Fitting a minibinder to a four helix bundle protein

The surface covered by this binder is a helical face of a four helix bundle protein from the Microgenomates group. Valine, isoleucine, leucine, tyrosine and tryptophan side chains form a largely hydrophobic patch, bordered by charged and polar residues. All structures and binding effects described here are computed estimates that only experiments could confirm.

Target sequence: MHNYKELKFWKTAFQVTLMVVKLSEKFPNKRVYWIIADQLIRAASSVGANIAEGFGRYKGKEYQRFIQVSLGSANEVEYWLLVVKELSSNLGGEVDNILELNSQTIKMLASTLKTLRNKNKD

Starting binder, 87 residues: MTAAEKLKKAAKKMNKKEAAKYIDKSLEKLEKKPSVSSAKFLITLGAAMFDAVAAGEDDDEFSDDDKALLRLIPRMMRVRRRIAALQ

In silico complex, binder last:
């Protein structure tokens, strides 16, 4: 497999990013929400970007490190989504949909990382 | 009453300087002893910070007090990463 776009966790990460952007368009027009949107979109975009950067270019521990960064970013997405849910209860249903997909991404990244750690033991 | 419920109640009565001090102190405790049980409190802490910043957003600029609150974001994210690693 030489195309990261065929990876299931890349596809779910990409969809989380699109859903996060769409969610941010519904934020109240206040400057604090611009900060939250910036943090959330940056974190969501980072998940897919690090999967893509690691895939096909790097082997062993280098690929493992990019997957570690992706997982960290996906955990950050979860945090910001939960903050949005507490601030804007009217967005709760849409937030929950994104959380579910992001949770699937987290689980796949964690599983992949565990496999890579076992494969790359020094 | 949970620590998160106490925070929600207290935050409603705080000005920005009081909120900044409370949040900074709360983060200091979490930085010393992060745990899975603190996950919900950290979410509520973040929401309380943004509520405090939003309360005076009638003008075009963030105040010095707003900026002090917003500068806590990197610390909150470091704690979040540590809690996530425990799960």
């Amino acid at each position: 497999m030489h195309n990261y776009k065929e990876l299931k966790f890349w596809k779910t990460a990409f969809q989380v990013t699109l859903m996060v952007v769409k969610l941010s368009e519904k934020f109240p027009n206040k400057r604090v929400y611009w900060i939250i949107a910036d943090q959330l979109i940056r974190a969501a975009s980072s998940v897919g970007a690090n999967i893509a950067e690691g895939f096909g270019r790097y082997k062993g521990k280098e690929y493992q490190r990019f997957i570690q960064v992706s997982l960290g970013s996906a955990n950050e997405v979860e945090y910001w989504l939960l903050v949005v849910k507490e601030l804007s209860s009217n967005l709760g249903g849409e937030v929950d949909n994104i959380l579910e997909l992001n949770s699937q991404t987290i689980k796949m990244l964690a599983s992949t990382l565990k496999t890579l750690r076992n494969k790359n033991k020094d | 009453m949970t620590a998160a419920e106490k925070l929600k109640k207290a935050a409603k009565k705080m000005n920005k300087k009081e909120a900044a001090k409370y949040i900074d102190k709360s983060l200091e405790k979490l930085e010393k002893k992060p745990s899975v049980s603190s996950a919900k409190f950290l979410i509520t802490l973040g929401a309380a910070m943004f509520d405090a910043v939003a309360a005076g957003e009638d003008d075009d600029e963030f105040s010095d007090d707003d900026k002090a609150l917003l500068r806590l974001i990197p610390r909150m994210m470091r704690v979040r990463r540590r809690i996530a690693a425990l799960q």

The binder meets this surface with its third helix, its fourth helix and the loop between them. Each variant is made from the best design so far and compared with it, and a replacement is carried forward only where stated.

Problem: Leu42, on the binder's third helix, rests against target Tyr79 and hydrogen bonds to it through the backbone. What does Leu42 to Trp do?

Solution: Computed binding goes down sharply. Tryptophan keeps both interactions and binder Met76 now reaches Tyr79, but binder Thr44 loses its hydrogen bond to target Glu86, and binder Ala84 leaves target Asn75. The large ring probably nudges the helices out of position.

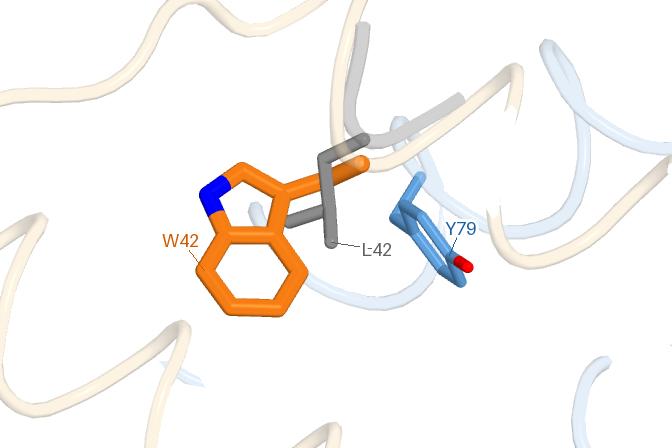
Leu42 to Trp beside target Tyr79, with the old side chain in gray, the new one in orange and the target in blue. Dashes in these pictures mark polar contacts in a single prediction; the text counts only contacts that most of the models share.

Problem: Phe50, on the binder's third helix, sits among target Val32, Ile35, Ile36, Trp80 and Leu87. How does Phe50 to Tyr fare?

Solution: Predicted affinity decreases greatly, and the binder can no longer be placed reliably. Tyrosine adds only a hydroxyl, which would likely be buried among hydrophobic groups without a hydrogen bond partner.

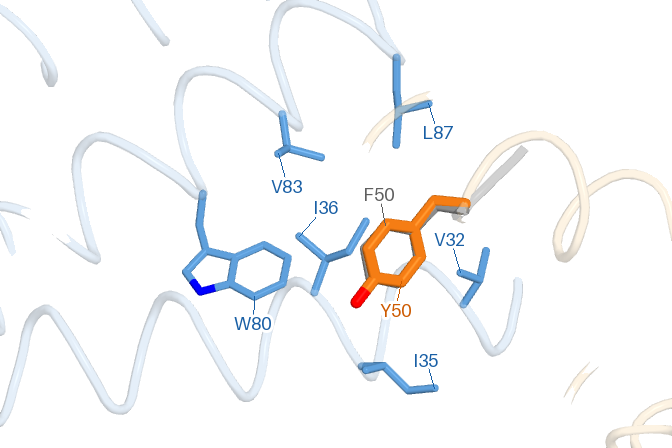
Phe50 to Tyr among target Val32, Ile35, Ile36, Trp80 and Leu87.

Problem: Glu57 lies in the binder's loop and has no lasting contact with the target. What follows from Glu57 to Asp?

Solution: Computed binding is essentially unchanged, and Glu57 stays. Aspartate also makes no persistent contact, so shortening this side chain while keeping its charge seems to matter little.

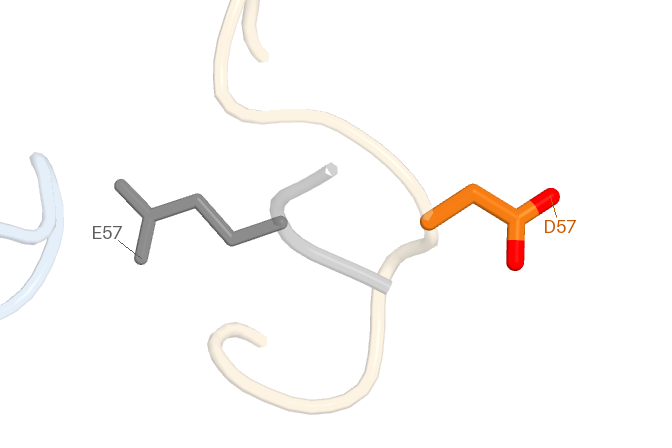
Glu57 to Asp, with the old binder laid onto the new pose and no target residue close enough to draw.

Problem: Ala47, on the binder's third helix, touches target Leu87. What happens with Ala47 to Tyr?

Solution: There is a large decrease in predicted affinity, and no dependable bound arrangement emerges. Alanine lets helices approach closely, and the space against Leu87 is probably too tight for a ring.

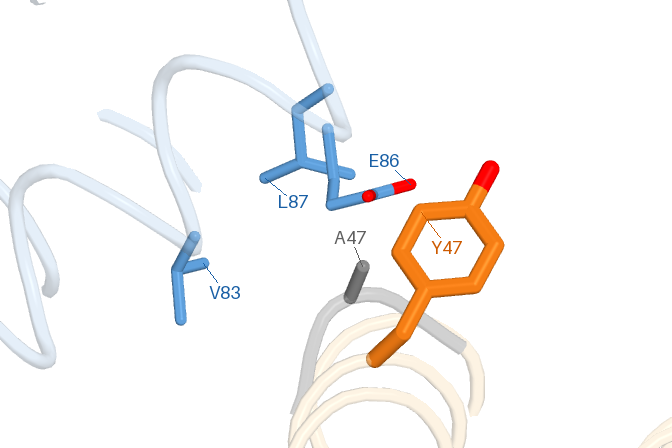
Ala47 to Tyr near target Val83, Glu86 and Leu87.

Problem: Met77, on the binder's fourth helix, lies against target Glu76, Tyr79 and Trp80. What is the effect of Met77 to Tyr?

Solution: Computed binding goes down steeply, leaving the structure of the complex uncertain. A broad, rigid ring may be unable to fit where flexible methionine settles beside the target's aromatic residues.

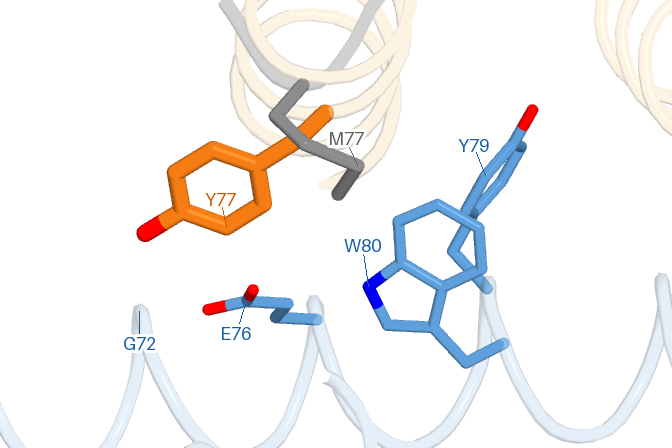
Met77 to Tyr with target Gly72, Glu76, Tyr79 and Trp80.

Problem: Binder Leu42 contacts target Tyr79, and the backbone of binder Asp60, in the loop, hydrogen bonds to target Arg31. How do Leu42 to Phe and Asp60 to Lys work together?

Solution: The pair decreases predicted affinity greatly and yields no trustworthy pose. The ring might crowd Tyr79, or the lysine might repel Arg31, but this variant cannot separate the two effects.

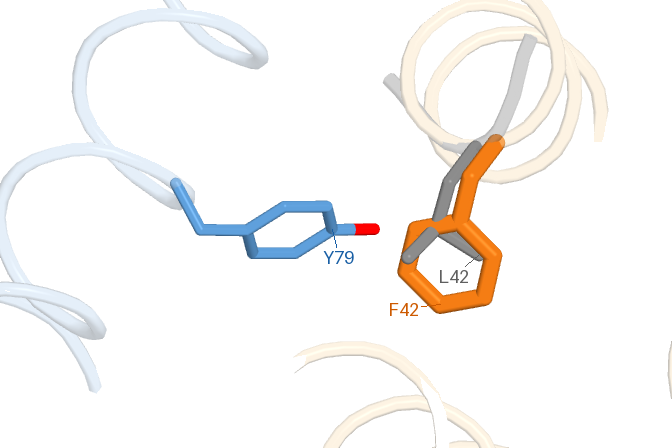
Leu42 to Phe next to target Tyr79.

Problem: Binder Met77 still faces target Glu76, Tyr79 and Trp80. What does Met77 to Leu bring?

Solution: Computed binding goes up, and Leu77 is carried forward. Leucine touches the same residues, although binder Ala54 loses contact with target Val32. It plausibly fills the site with less flexibility to give up than methionine, while avoiding the bulk of tyrosine.

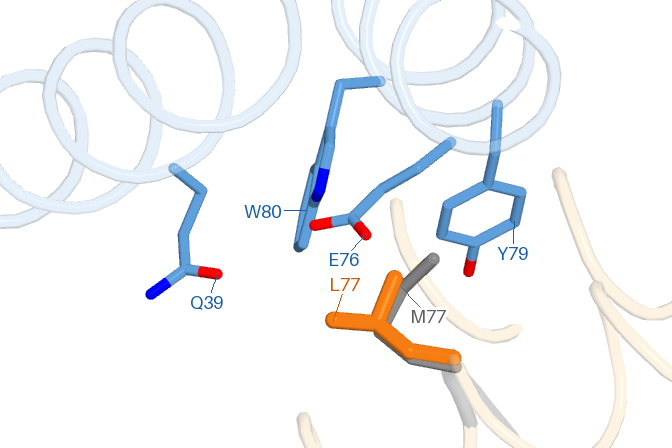
Met77 to Leu with target Gln39, Glu76, Tyr79 and Trp80.

Problem: Val53, on the binder's third helix, leans on target Val32. How does Val53 to Asn compare?

Solution: Predicted affinity decreases sharply, and the binder's placement becomes unclear. Asparagine is similar in size but polar, so the likely cost is trading a hydrophobic contact for an amide that prefers water.

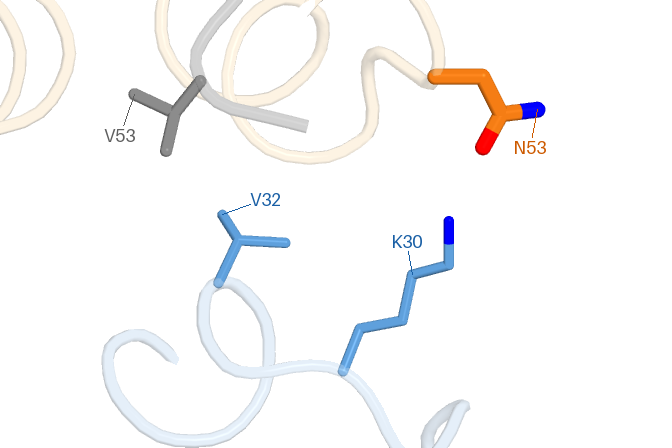
Val53 to Asn, laid onto the earlier design's pose, near target Lys30 and Val32.

Problem: The methyl group of binder Ala47 meets target Leu87. What comes of Ala47 to Lys?

Solution: Computed binding goes far down, with no reliable model of the complex. Lysine might seem a partner for nearby target Glu86, but its result and that of tyrosine together suggest that there is room only for a small residue.

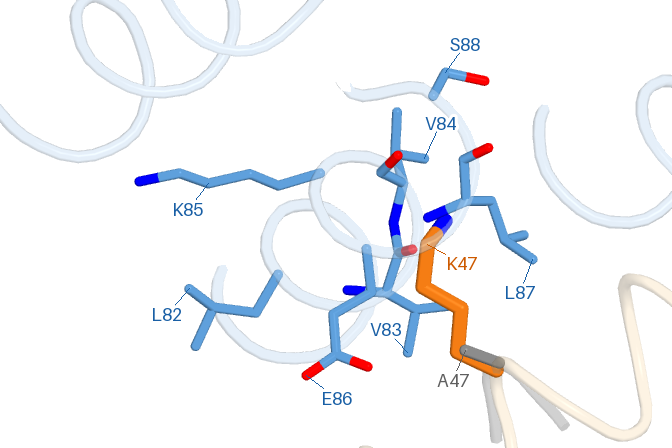
Ala47 to Lys, laid onto the earlier design's pose, beside target residues Leu82 through Ser88.

Problem: Leu70, on the binder's fourth helix, contacts target Ile35. What does Leu70 to Tyr change?

Solution: The replacement greatly decreases predicted affinity, and the new contacts cannot be assigned with confidence. Tyrosine's length, flat shape and polar tip probably match the space beside Ile35 poorly.

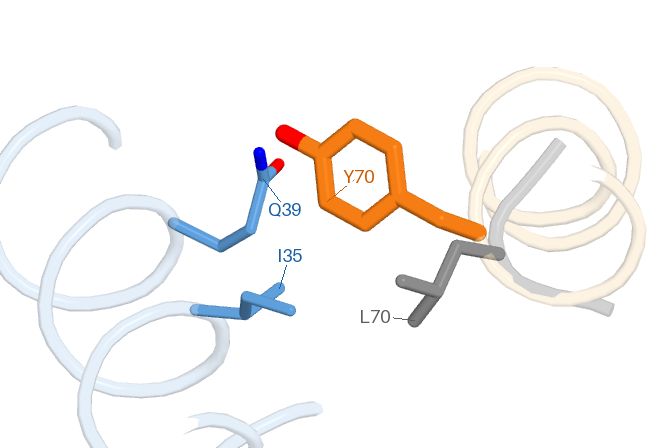
Leu70 to Tyr near target Ile35 and Gln39.

Problem: Asp59, in the binder's loop, makes a backbone hydrogen bond to target Arg31. How does the design respond to Asp59 to Trp?

Solution: Computed binding goes down heavily, and no well defined pose remains. Although the bond uses the backbone, the aspartate side chain may help shape the loop or attract the positive arginine, roles that tryptophan would fill poorly.

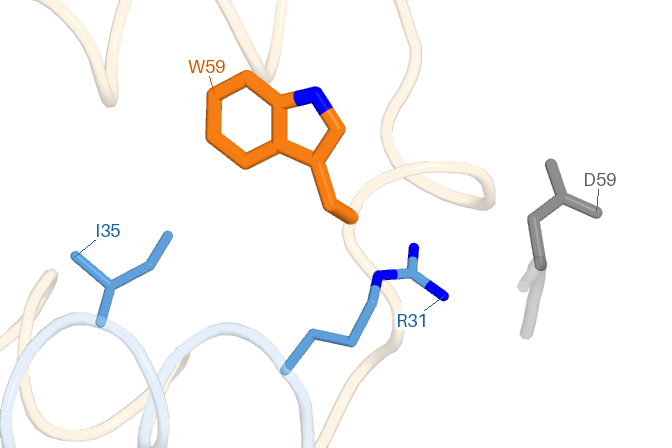
Asp59 to Trp, laid onto the earlier design's pose, with target Arg31 and Ile35.

Problem: Ile43, on the binder's third helix, nestles among target Tyr79, Leu82, Val83 and Glu86, while the backbone of binder Asp60 bonds to target Arg31. What results from Ile43 to Met with Asp60 to Gly?

Solution: Predicted affinity decreases by a wide margin, and the binding geometry is unresolved. Methionine may fit less snugly than branched isoleucine, and glycine may loosen the loop, but neither can be singled out.

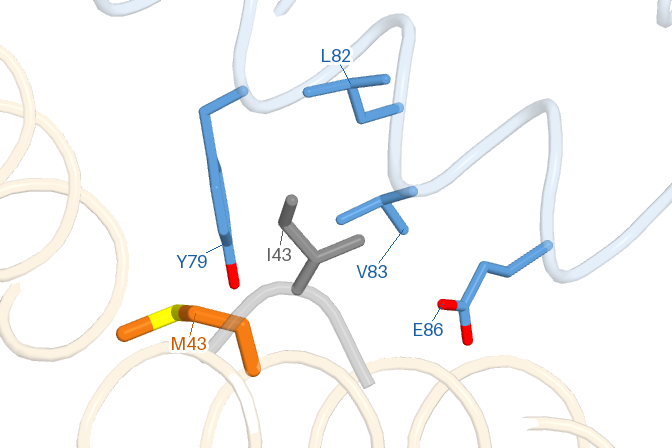
Ile43 to Met, laid onto the earlier design's pose, among target Tyr79, Leu82, Val83 and Glu86.

Problem: Arg80, on the binder's fourth helix, forms a salt bridge with target Glu78 and lies against target Tyr79. What does Arg80 to Asn do?

Solution: Predicted affinity increases, so Asn80 joins Leu77 in the best design so far. The salt bridge is gone, but asparagine keeps the Tyr79 contact and hydrogen bonds to the backbone of target Asn75. Binder Phe62 also gains contact with target Val32. Exposed salt bridges often contribute little, and a smaller, neutral residue may sit more easily here.

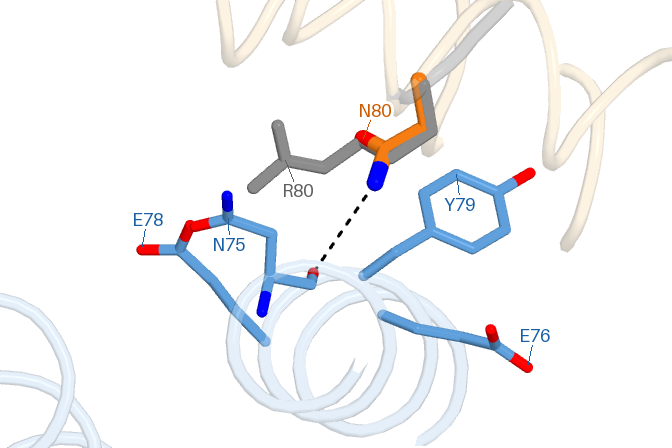
Arg80 to Asn with target Asn75, Glu76, Glu78 and Tyr79.

Problem: Binder Phe50 occupies the site lined by target Val32, Ile35, Ile36, Trp80 and Leu87. What about Phe50 to Trp?

Solution: Computed binding goes down. Tryptophan keeps the same neighbors, but other contacts rearrange. Target Glu86 gains a salt bridge to binder Lys8 and a contact with binder Ala47, while parting from binder Ile43 and Thr44. Binder Ala54 regains target Val32, and binder Leu42 loses its hydrogen bond to target Tyr79. The larger ring appears to fit only by displacing the third helix.

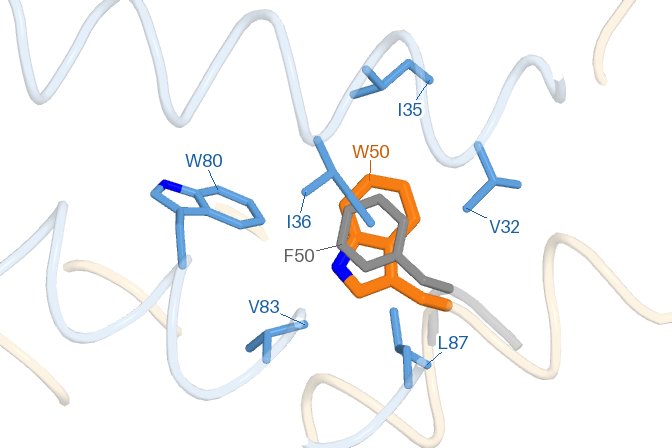
Phe50 to Trp among target Val32, Ile35, Ile36, Trp80 and Leu87.

Problem: Ala84, near the end of the binder's fourth helix, touches target Asn75. How does Ala84 to Ser turn out?

Solution: Predicted affinity holds about level, and Ala84 is retained. Serine keeps the Asn75 contact, suggesting that this polar edge accepts either small side chain.

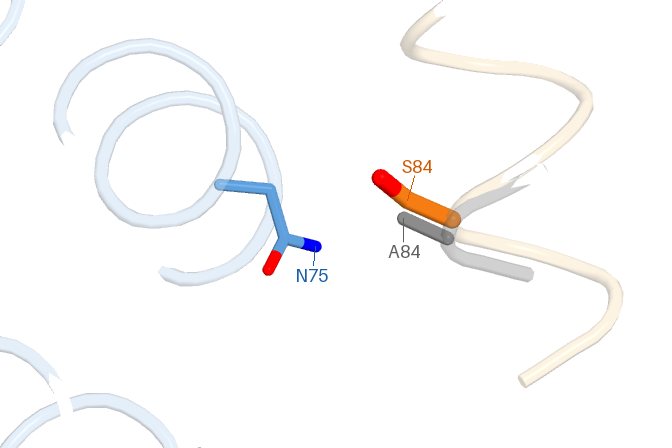
Ala84 to Ser beside target Asn75.

Problem: Binder Asn80 hydrogen bonds to the backbone of target Asn75 and touches target Tyr79. What is the effect of Asn80 to Gln?

Solution: Computed binding stays much the same, so Asn80 remains. Glutamine keeps the Tyr79 contact without the hydrogen bond. The earlier gain at this position may therefore owe more to removing arginine than to making that bond.

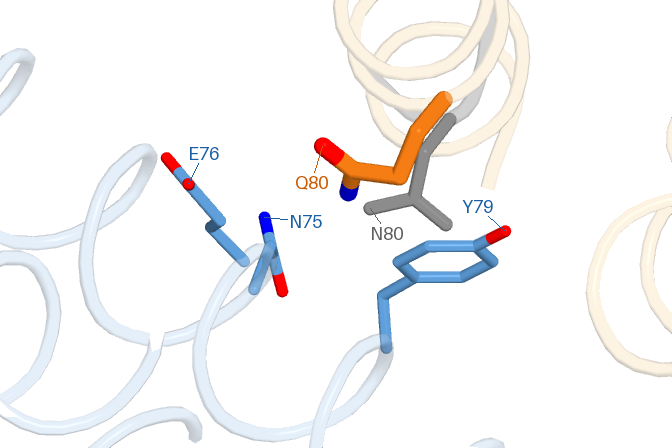
Asn80 to Gln with target Asn75, Glu76 and Tyr79.

Problem: Binder Leu70 rests on target Ile35. What happens with Leu70 to Val?

Solution: Predicted affinity decreases. The shorter valine only grazes Ile35, and binder Phe62 loses its contact with target Val32. Taken with the tyrosine variant, this suggests that the position needs leucine's reach without extra bulk.

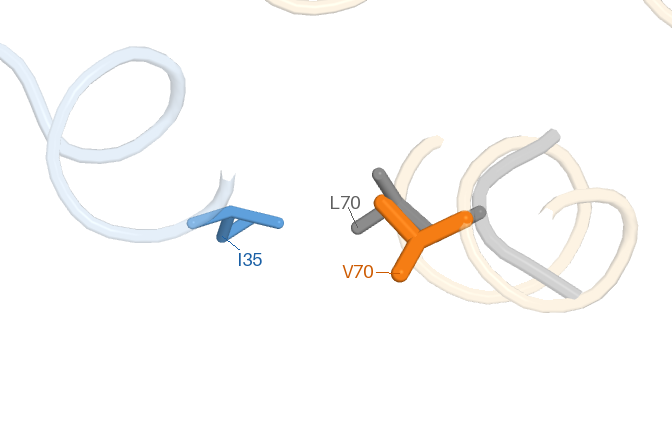
Leu70 to Val next to target Ile35.

Problem: Asp66 and Leu72, on the binder's fourth helix, have no consistent contact with the target. What do Asp66 to Ala and Leu72 to Phe do together?

Solution: Computed binding goes up, and both replacements are carried forward. Neither new residue steadily engages the target, though binder Ala54 again meets target Val32. The contacts do not readily explain the gain. An effect on the binder's own fold is possible, and either replacement or both could be responsible.

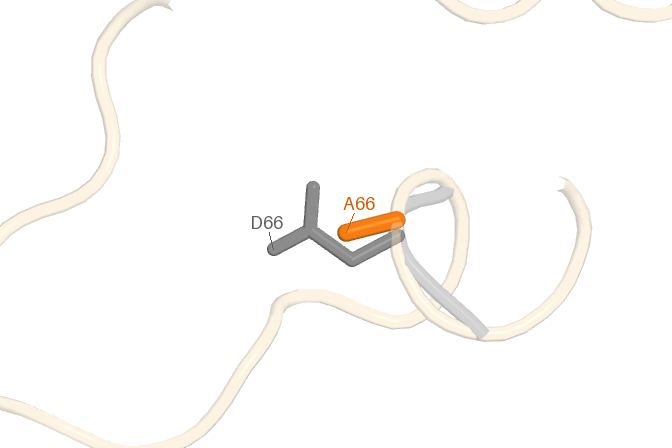
Asp66 to Ala, with no target residue close enough to draw.

Problem: Binder Asp59 holds target Arg31 through a backbone hydrogen bond. How does Asp59 to Leu fare?

Solution: A large decrease in predicted affinity follows. The binder shifts on the target, and leucine finds no stable partner. Binder Lys40 loses a salt bridge to target Glu86, while target Tyr79 loses its hydrogen bond to binder Leu42 and its contact with binder Ile43. As with tryptophan, a hydrophobic residue probably cannot supply the charge or loop shape that aspartate provides.

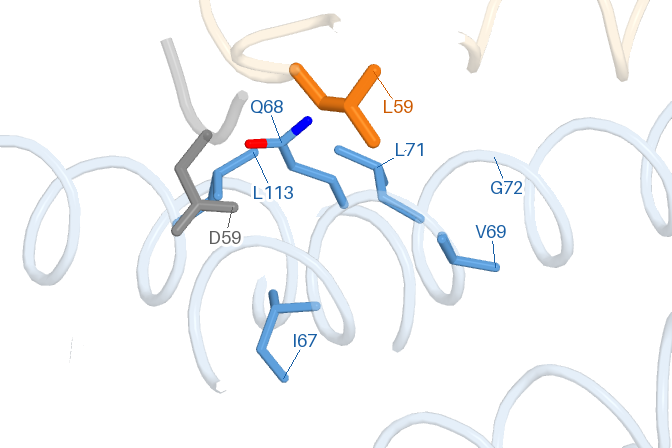
Asp59 to Leu, with the old binder laid onto the new pose, near target Ile67, Gln68, Val69, Leu71, Gly72 and Leu113.

The best design overall carries Met77 to Leu, Arg80 to Asn, Asp66 to Ala and Leu72 to Phe. Its predicted affinity is far higher than that of the starting binder, and its interface is modelled with confidence.

Final sequence: MTAAEKLKKAAKKMNKKEAAKYIDKSLEKLEKKPSVSSAKFLITLGAAMFDAVAAGEDDDEFSDDAKALLRFIPRMLRVNRRIAALQ

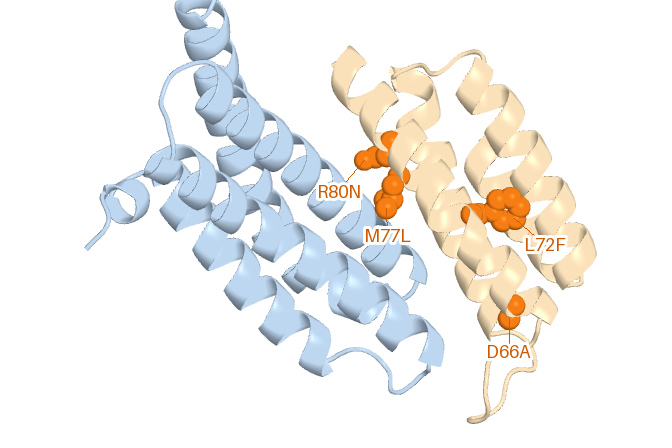
The whole final complex, with the target in pale blue, the binder in pale orange and the side chains that differ from the start as orange spheres.

For this target, the predictions favor a closely fitted hydrophobic center. On the binder's third helix, that means phenylalanine at 50 in the site around target Ile35, Ile36 and Trp80, a small alanine at 47 against target Leu87, and a nonpolar valine at 53 against target Val32. Binder Leu42 and Ile43 cover target Tyr79, although Ile43 is never varied alone. On the fourth helix, leucine is favored both at 70, reaching target Ile35, and at 77, beside target Tyr79 and Trp80.

Around that center, the predictions favor aspartate at binder position 59, in the loop that holds target Arg31, and a neutral amide at 80. Binder Lys40 and Thr44 supply polar partners for target Glu86, while binder Ala66 and Phe72 are supported only as a pair. The replacements to avoid, by these estimates, are large rings at binder positions 42, 70 and 77, long or bulky residues at 47, a hydroxyl or larger ring at 50, a polar amide at 53, a shorter side chain at 70 and hydrophobic residues at 59.